# A helical minibinder against a Brachyspira DUF2180 protein

The starting design is a 77-residue minibinder that lays its second and third helices against a DUF2180 family protein from Brachyspira, covering a strand, a short helix and the adjoining loops.

Target sequence: MTITNTEEEKYYCKYCGKSSSSESLLWQCLCQNNPEGKNHVAYEGNKKSKYQCVYCGEEYCSINSLTKVLCEKNTEGKYHVPYEGNEKEMYSCKYCGSSYYTIKELTSELCLRNPKGKFHVPAK

Starting binder: SEEERREEIIEFAEKMIERAEELIELADEDDDAVQEAENSIEILKEMIKDPNFDIEEVRDLMHWIGETIKEIEELLS

Predicted structure:
């Protein structure tokens, strides 16, 4: 359960879900979940009631809970990473342009153009 | 007062740093959690040197270090 502070703006790391009102604290500190071995990176999408993994489409109620669960389809790291785009009627693969109605449908299909994995990955 | 809060925070931070350093000496130095802990406690040490450090920022960092300490303790158990 993520602690919500409705009176303060919080920044959440998209790789591990750690949060602070200080974005500079994220930049200063090493994030063990960042696949490039670098500092935390703030989630830049809209606040949502549910967040979906960019690699598999699984839904979670918070960035914190999402980033704590292993993701089989994340070949660059180990855990889910939230999709940062807006909700759309259709999502397109960033590698080949194929379109699907949902992120979950898109990430379930093989992508011959994906150099990093086997499945489509949505473009923002 | 904020000054009393800072004094309490420093006292607790110094205990956290001591505990983290003990765990780091026992753990695999190549472990990602150990490297995160090493980085975090050095930043904490620097932050609390400022007599007017941002209380909320330091509290957030201490919370993160506490979580990392628990992770390393589990690795060693």
């Amino acid at each position: 359960m993520t602690i919500t502070n409705t009176e303060e703006e919080k920044y959440y790391c998209k790789y591990c879900g750690k949060s602070s009102s200080s974005e500079s604290l994220l930049w200063q500190c090493l994030c063990q979940n960042n696949p490039e071995g670098k500092n935390h990176v703030a989630y830049e999408g809209n606040k949502k009631s549910k967040y979906q993994c960019v690699y598999c489409g699984e839904e979670y109620c918070s960035i914190n809970s999402l980033t704590k669960v292993l993701c089989e389809k994340n070949t660059e790291g180990k855990y889910h990473v939230p999709y940062e785009g807006n909700e759309k009627e259709m999502y397109s693969c960033k590698y080949c342009g194929s379109s699907y109605y949902t992120i979950k449908e898109l990430t379930s299909e093989l992508c011959l153009r994906n150099p990093k994995g086997k499945f489509h990955v949505p473009a923002k | 007062s904020e000054e009393e809060r800072r004094e309490e925070i420093i006292e607790f931070a110094e205990k956290m740093i001591e505990r983290a350093e003990e765990l780091i000496e026992l753990a695999d130095e190549d472990d990602d959690a150990v490297q995160e802990a090493e980085n975090s406690i050095e930043i904490l040490k620097e932050m609390i040197k400022d007599p007017n450090f941002d209380i909320e920022e330091v509290r957030d960092l201490m919370h993160w270090i506490g979580e990392t300490i628990k992770e390393i303790e589990e690795l060693l158990s």

Binder helix 3 runs along the target's Lys18 to Leu26, with Trp64 in the middle and Glu57, Asp60, Leu61 and Glu67 around it, while its Glu71 reaches target Gln32. Helix 2 presents Glu36, Asn39 and Ile43 to the target's Gln28 to Gln32. All structures here are predicted, and every change in binding is computed from them rather than measured.

## Along the strand and the Gln32 loop

The first candidate modeled is Trp64Phe, and it appears to impair binding severely. The binder's tryptophan touches target Lys18, Ser19, Ser20, Leu25, Leu26, Cys29 and His40, and hydrogen-bonds to the Ser19 backbone. Phenylalanine yields no reliable binding mode, perhaps because its ring is smaller and lacks the indole NH. The starting sequence remains the working design.

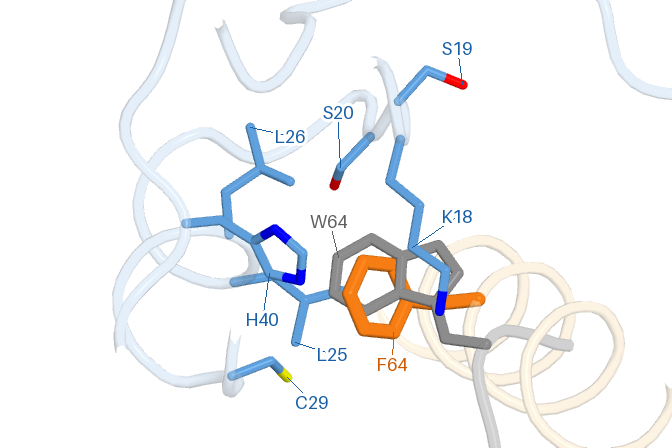
Trp64Phe, with the old side chain gray, the new one orange and the target residues, including Ser19, Leu25 and Cys29, blue. In every panel, a dashed line is a polar contact in that particular model; only those that persist from model to model count as bonds in the text.

Following Glu36Leu, predicted binding is greatly reduced. The glutamate hydrogen-bonds to both backbone and side chain of target Gln32. A leucine side chain can do neither, which may be why the complex becomes uncertain.

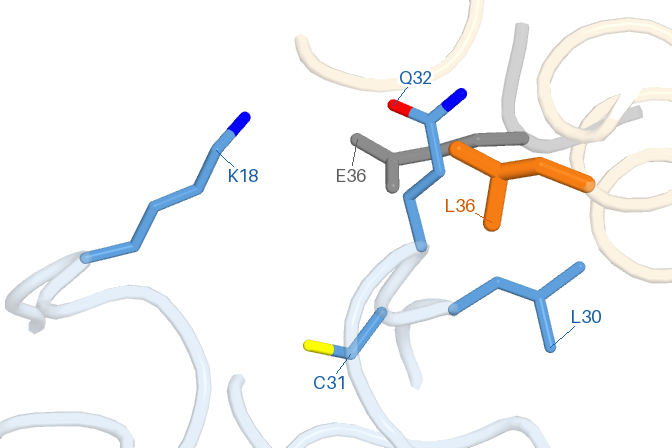
Glu36Leu beside target Lys18, Leu30, Cys31 and Gln32.

Against the target, the Asp60Glu form is predicted to perform far worse than the working design. It keeps the hydrogen bond to target Ser20 and adds bonds to Ser21, while binder Asp32 gains contact with target Gln32. However, binder Glu36 loses its bond to the Gln32 backbone, and Trp64 its packing against target Ser19. The extra methylene seems to buy local contacts at the expense of the overall fit.

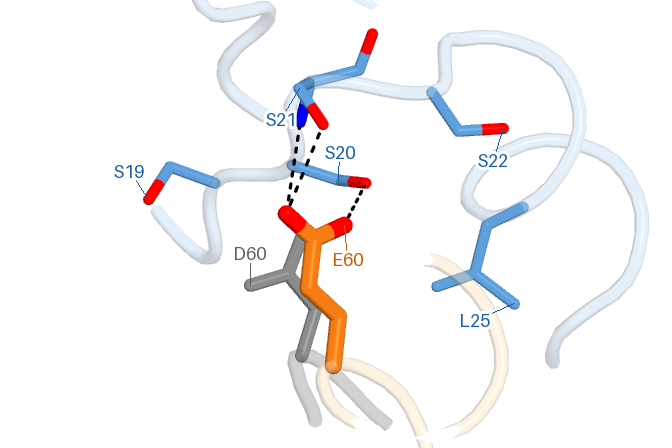
Asp60Glu beside target Ser19 to Ser22 and Leu25.

After Thr68Asn, the binder is expected to hold on about as tightly as the working design does. This helix 3 threonine has no steady partner, and asparagine only grazes target Gln32. The mutation is not kept.

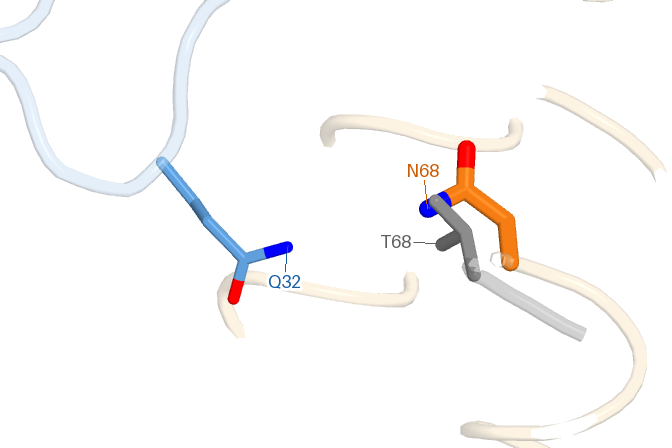
Thr68Asn beside target Gln32.

Benchmarked against the working design, Trp64Ile ranks far lower for predicted binding. The tryptophan's broad contact gives way to a complex that cannot be placed with confidence. Isoleucine is hydrophobic but compact and branched, so hydrophobicity alone seems insufficient here.

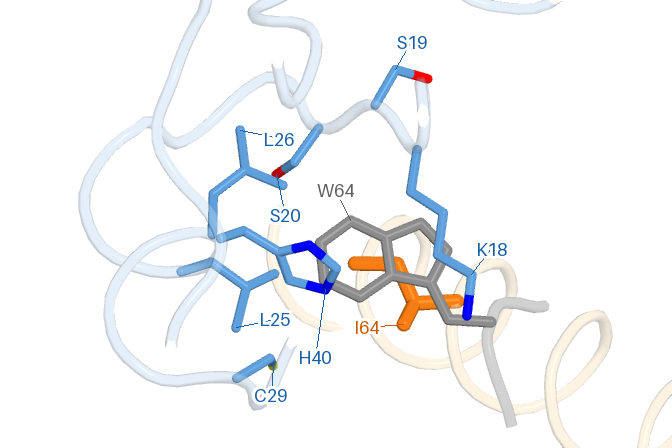
Trp64Ile among target residues including Ser19, Leu25, Leu26 and Cys29.

The next candidate modeled is Asn39Leu, and it appears to weaken binding sharply. Leucine still rests against target Leu30 but cannot make the asparagine's hydrogen bond to that residue's backbone. Binder Glu36 and Trp64 also lose their bonds to the target backbone, suggesting that the amide helps hold both helices in register.

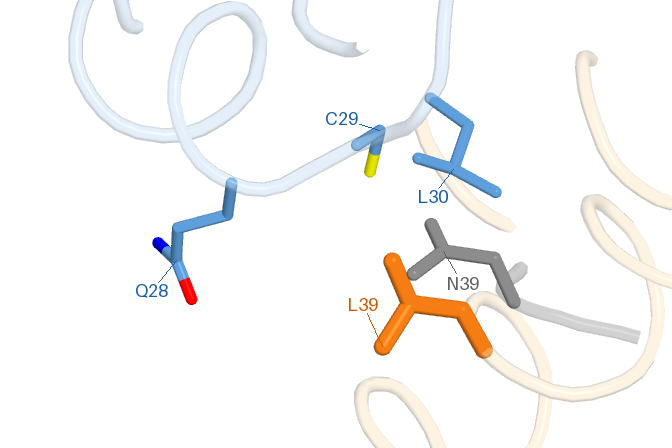
Asn39Leu beside target Gln28, Cys29 and Leu30.

## The polar ends of the interface

Following Glu57Trp, computed binding falls steeply. Near the start of helix 3, the glutamate hydrogen-bonds to target Ser22 and Ser24 and touches Leu25. Tryptophan gives no dependable arrangement, and a bulky ring is probably a poor substitute for a carboxylate among these hydroxyls.

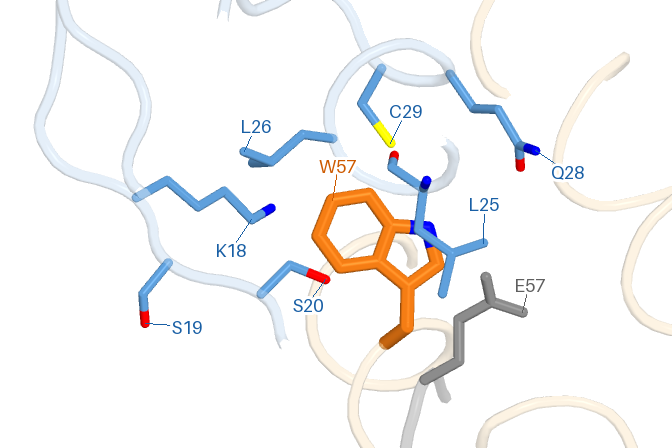
Glu57Trp with target residues including Ser20, Leu25 and Gln28.

The Glu67Lys form is predicted to perform much worse than the working design. Glu67 makes a salt bridge with target Lys18, and the reversal leaves no trustworthy pose. Repulsion between the two lysines is a likely cause.

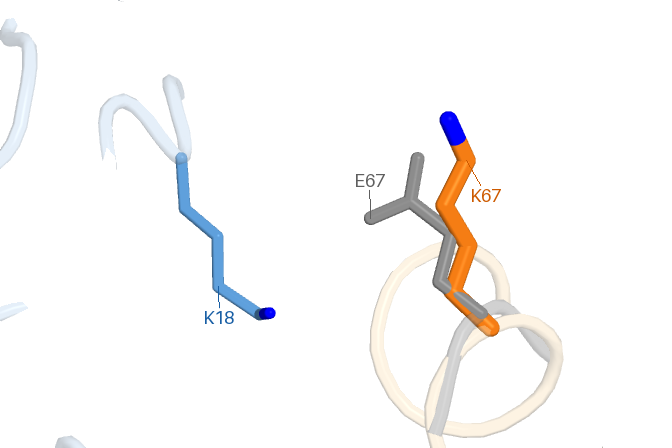
Glu67Lys with target Lys18.

After Asp32Asn, the binder is expected to grip the target more tightly than the working design does. On helix 2, the aspartate merely brushes target Gln32, whereas asparagine settles against it. A neutral amide may be easier to tuck against the glutamine than a charged group. This candidate becomes the working design.

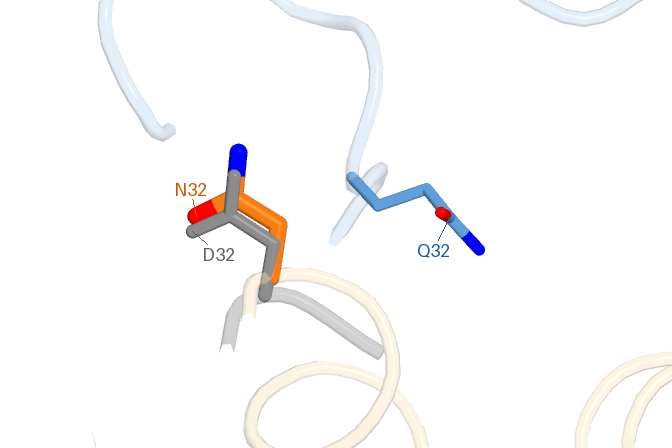
Asp32Asn beside target Gln32.

Benchmarked against this new working design, Glu57Trp ranks far lower for computed binding. The glutamate's bonds to target Ser22 and Ser24 are again exchanged for an unresolved complex, so Asn32 does not compensate.

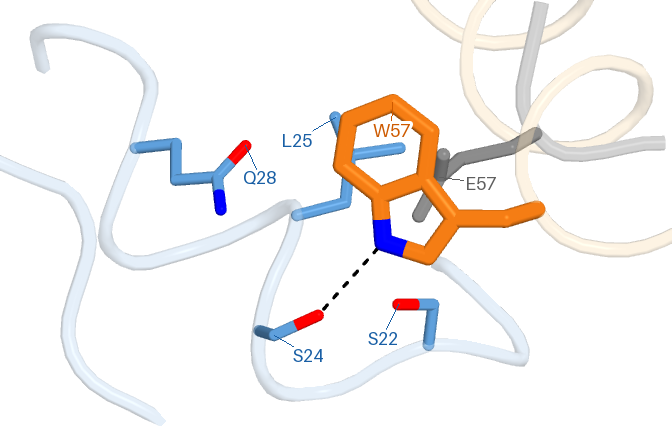
Glu57Trp with target Ser22, Ser24, Leu25 and Gln28.

## The Leu25 and Cys29 patch and its flanks

The mutation modeled here is Ile43His, and it appears to impair binding greatly. The isoleucine lies against target Cys29, while the histidine variant finds no convincing placement. A flat, polar imidazole presumably suits this nonpolar contact less well.

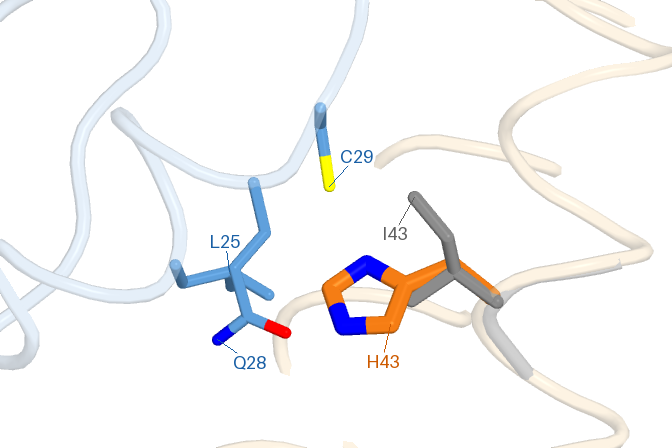
Ile43His, laid onto the earlier design's pose, with target Leu25, Gln28 and Cys29.

Following Trp64Phe, now with Asn32 present, predicted binding is much reduced. Tryptophan still spans the target's strand and short helix in the working design, and phenylalanine again leaves the docking uncertain. Aromatic character alone does not seem to be enough.

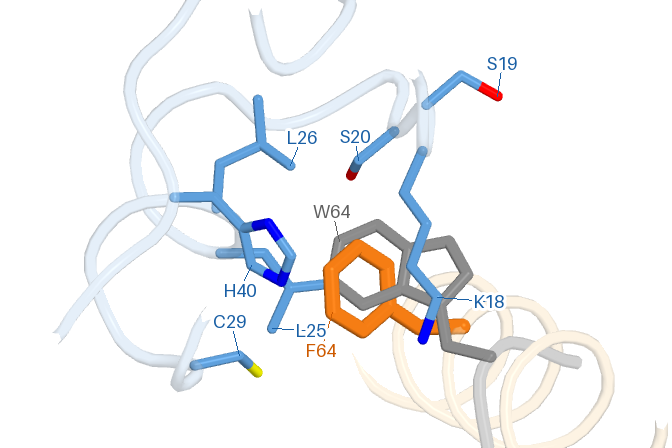
Trp64Phe among target residues including Ser19, Leu25, Cys29 and His40.

Against the target, the Glu36Tyr form is computed to perform far worse than the working design. Tyrosine leans on target Leu30 and Gln32 but loses the glutamate's hydrogen bonds to Gln32. Taken with the leucine result, this suggests that those bonds matter more than added nonpolar surface.

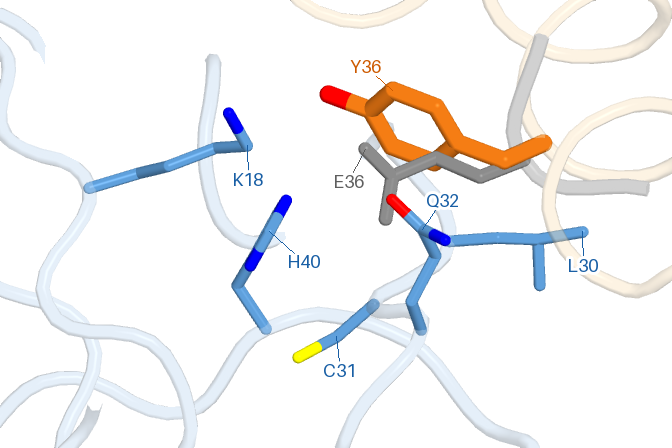
Glu36Tyr beside target residues including Leu30, Cys31 and Gln32.

After Glu67Lys on the Asn32 background, the binder is expected to hold on far more loosely than the working design does. Target Lys18 loses its salt-bridge partner and no clear binding mode emerges, again consistent with a need for negative charge here.

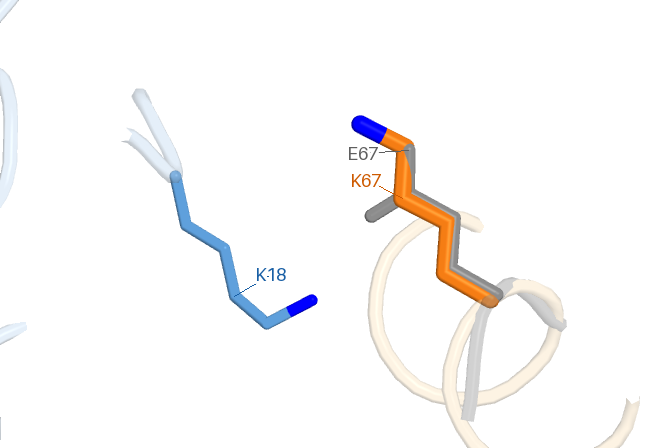
Glu67Lys, laid onto the earlier design's pose, with target Lys18.

Compared with the working design, Trp64Met ranks much lower for predicted binding, and its position on the target is unreliable. Methionine is flexible, but like phenylalanine and isoleucine it lacks both the indole's breadth and its donor for the target's Ser19 backbone. These candidates cannot tell us which loss matters more.

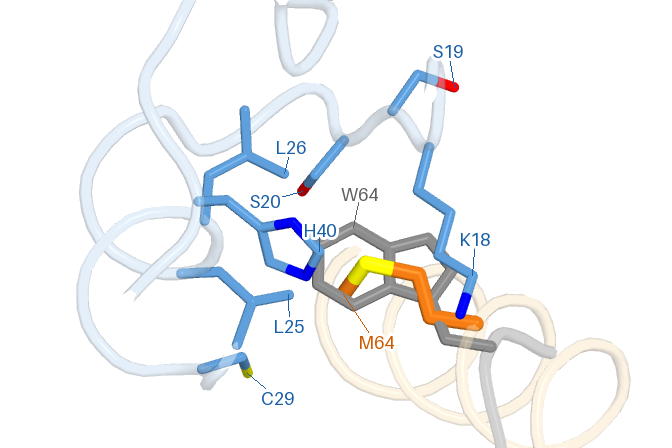
Trp64Met among target residues including Ser19, Leu25, Leu26 and Cys29.

## The margin of helix 3

The candidate modeled next is Glu56Gly, and it appears to enhance binding. Neither residue makes steady contact with the target. Elsewhere, binder Glu57 stops touching target Leu25, and Trp64 loses target His40. These contacts do not explain the gain. Gly56 joins Asn32 in the working design.

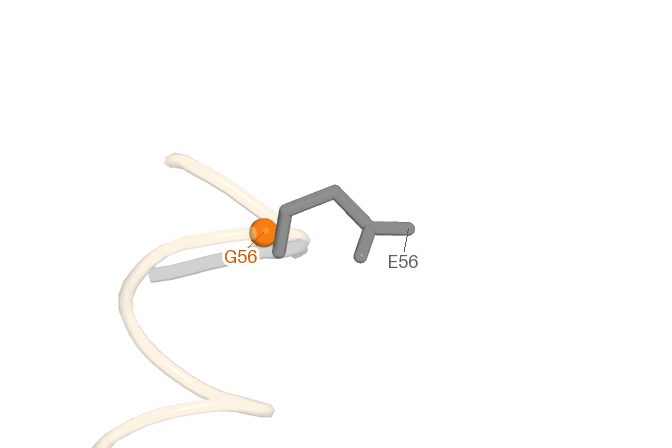
Glu56Gly, with no target residue close enough to be drawn.

Following His63Glu, predicted binding is enhanced over the working design. Neither histidine nor glutamate has a stable target partner. A longer-range electrostatic effect is conceivable, but the contacts offer no explanation. The mutation is kept.

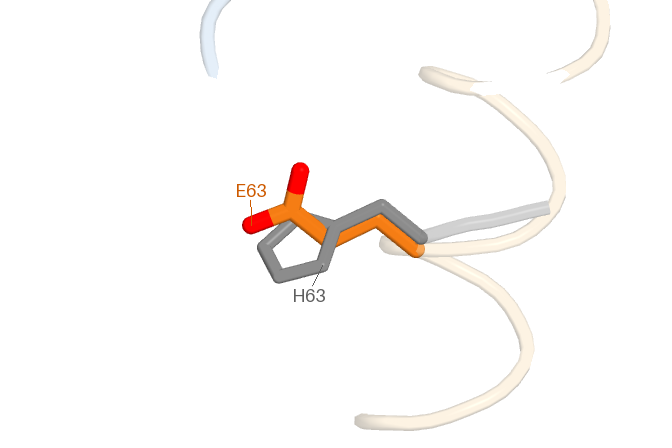
His63Glu, with no target residue near enough to be shown.

## The whole interface

The best design overall carries Asp32Asn, Glu56Gly and His63Glu. It ranks far above the start for predicted binding, with a confidently modeled interface.

Final binder: SEEERREEIIEFAEKMIERAEELIELADEDDNAVQEAENSIEILKEMIKDPNFDIGEVRDLMEWIGETIKEIEELLS

Most starting contacts persist. Binder Met47 now touches target Leu25, while Glu57 retains only target Ser22 and Ile43 only target Cys29.

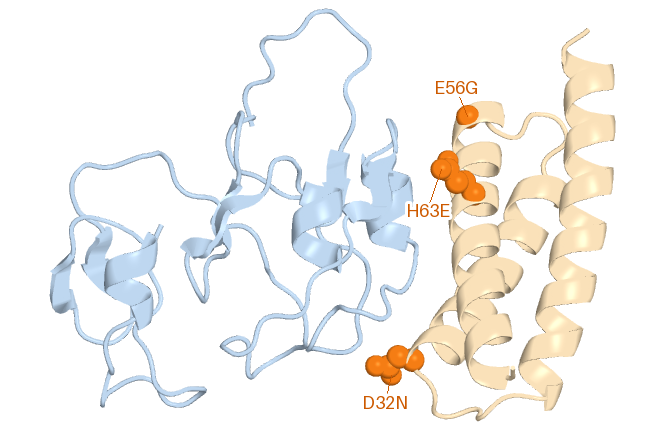
The final complex, with the target pale blue, the binder pale orange and the side chains that differ from the start as orange spheres.

The predictions favor a binder centered on Trp64, whose broad ring covers the target's Leu25, Leu26 and Cys29 and bonds to its Ser19 backbone, with aliphatic Ile43 alongside. Around this center they favor closely matched polar side chains: Glu36 for target Gln32, Asn39 for the target's Leu30 backbone, Glu57 for its Ser22, the short Asp60 for its Ser20 and Glu67 for its Lys18. Binder Met47, Leu61 and Glu71 also make contact but are untested.

The changes to avoid, on these predictions, are shrinking Trp64, putting histidine at 43, trading hydrogen bonds for hydrophobic bulk, lengthening Asp60 and reversing the charge at 67. The computed gains lie at the periphery, with a neutral amide at 32, glycine at 56 and glutamate at 63.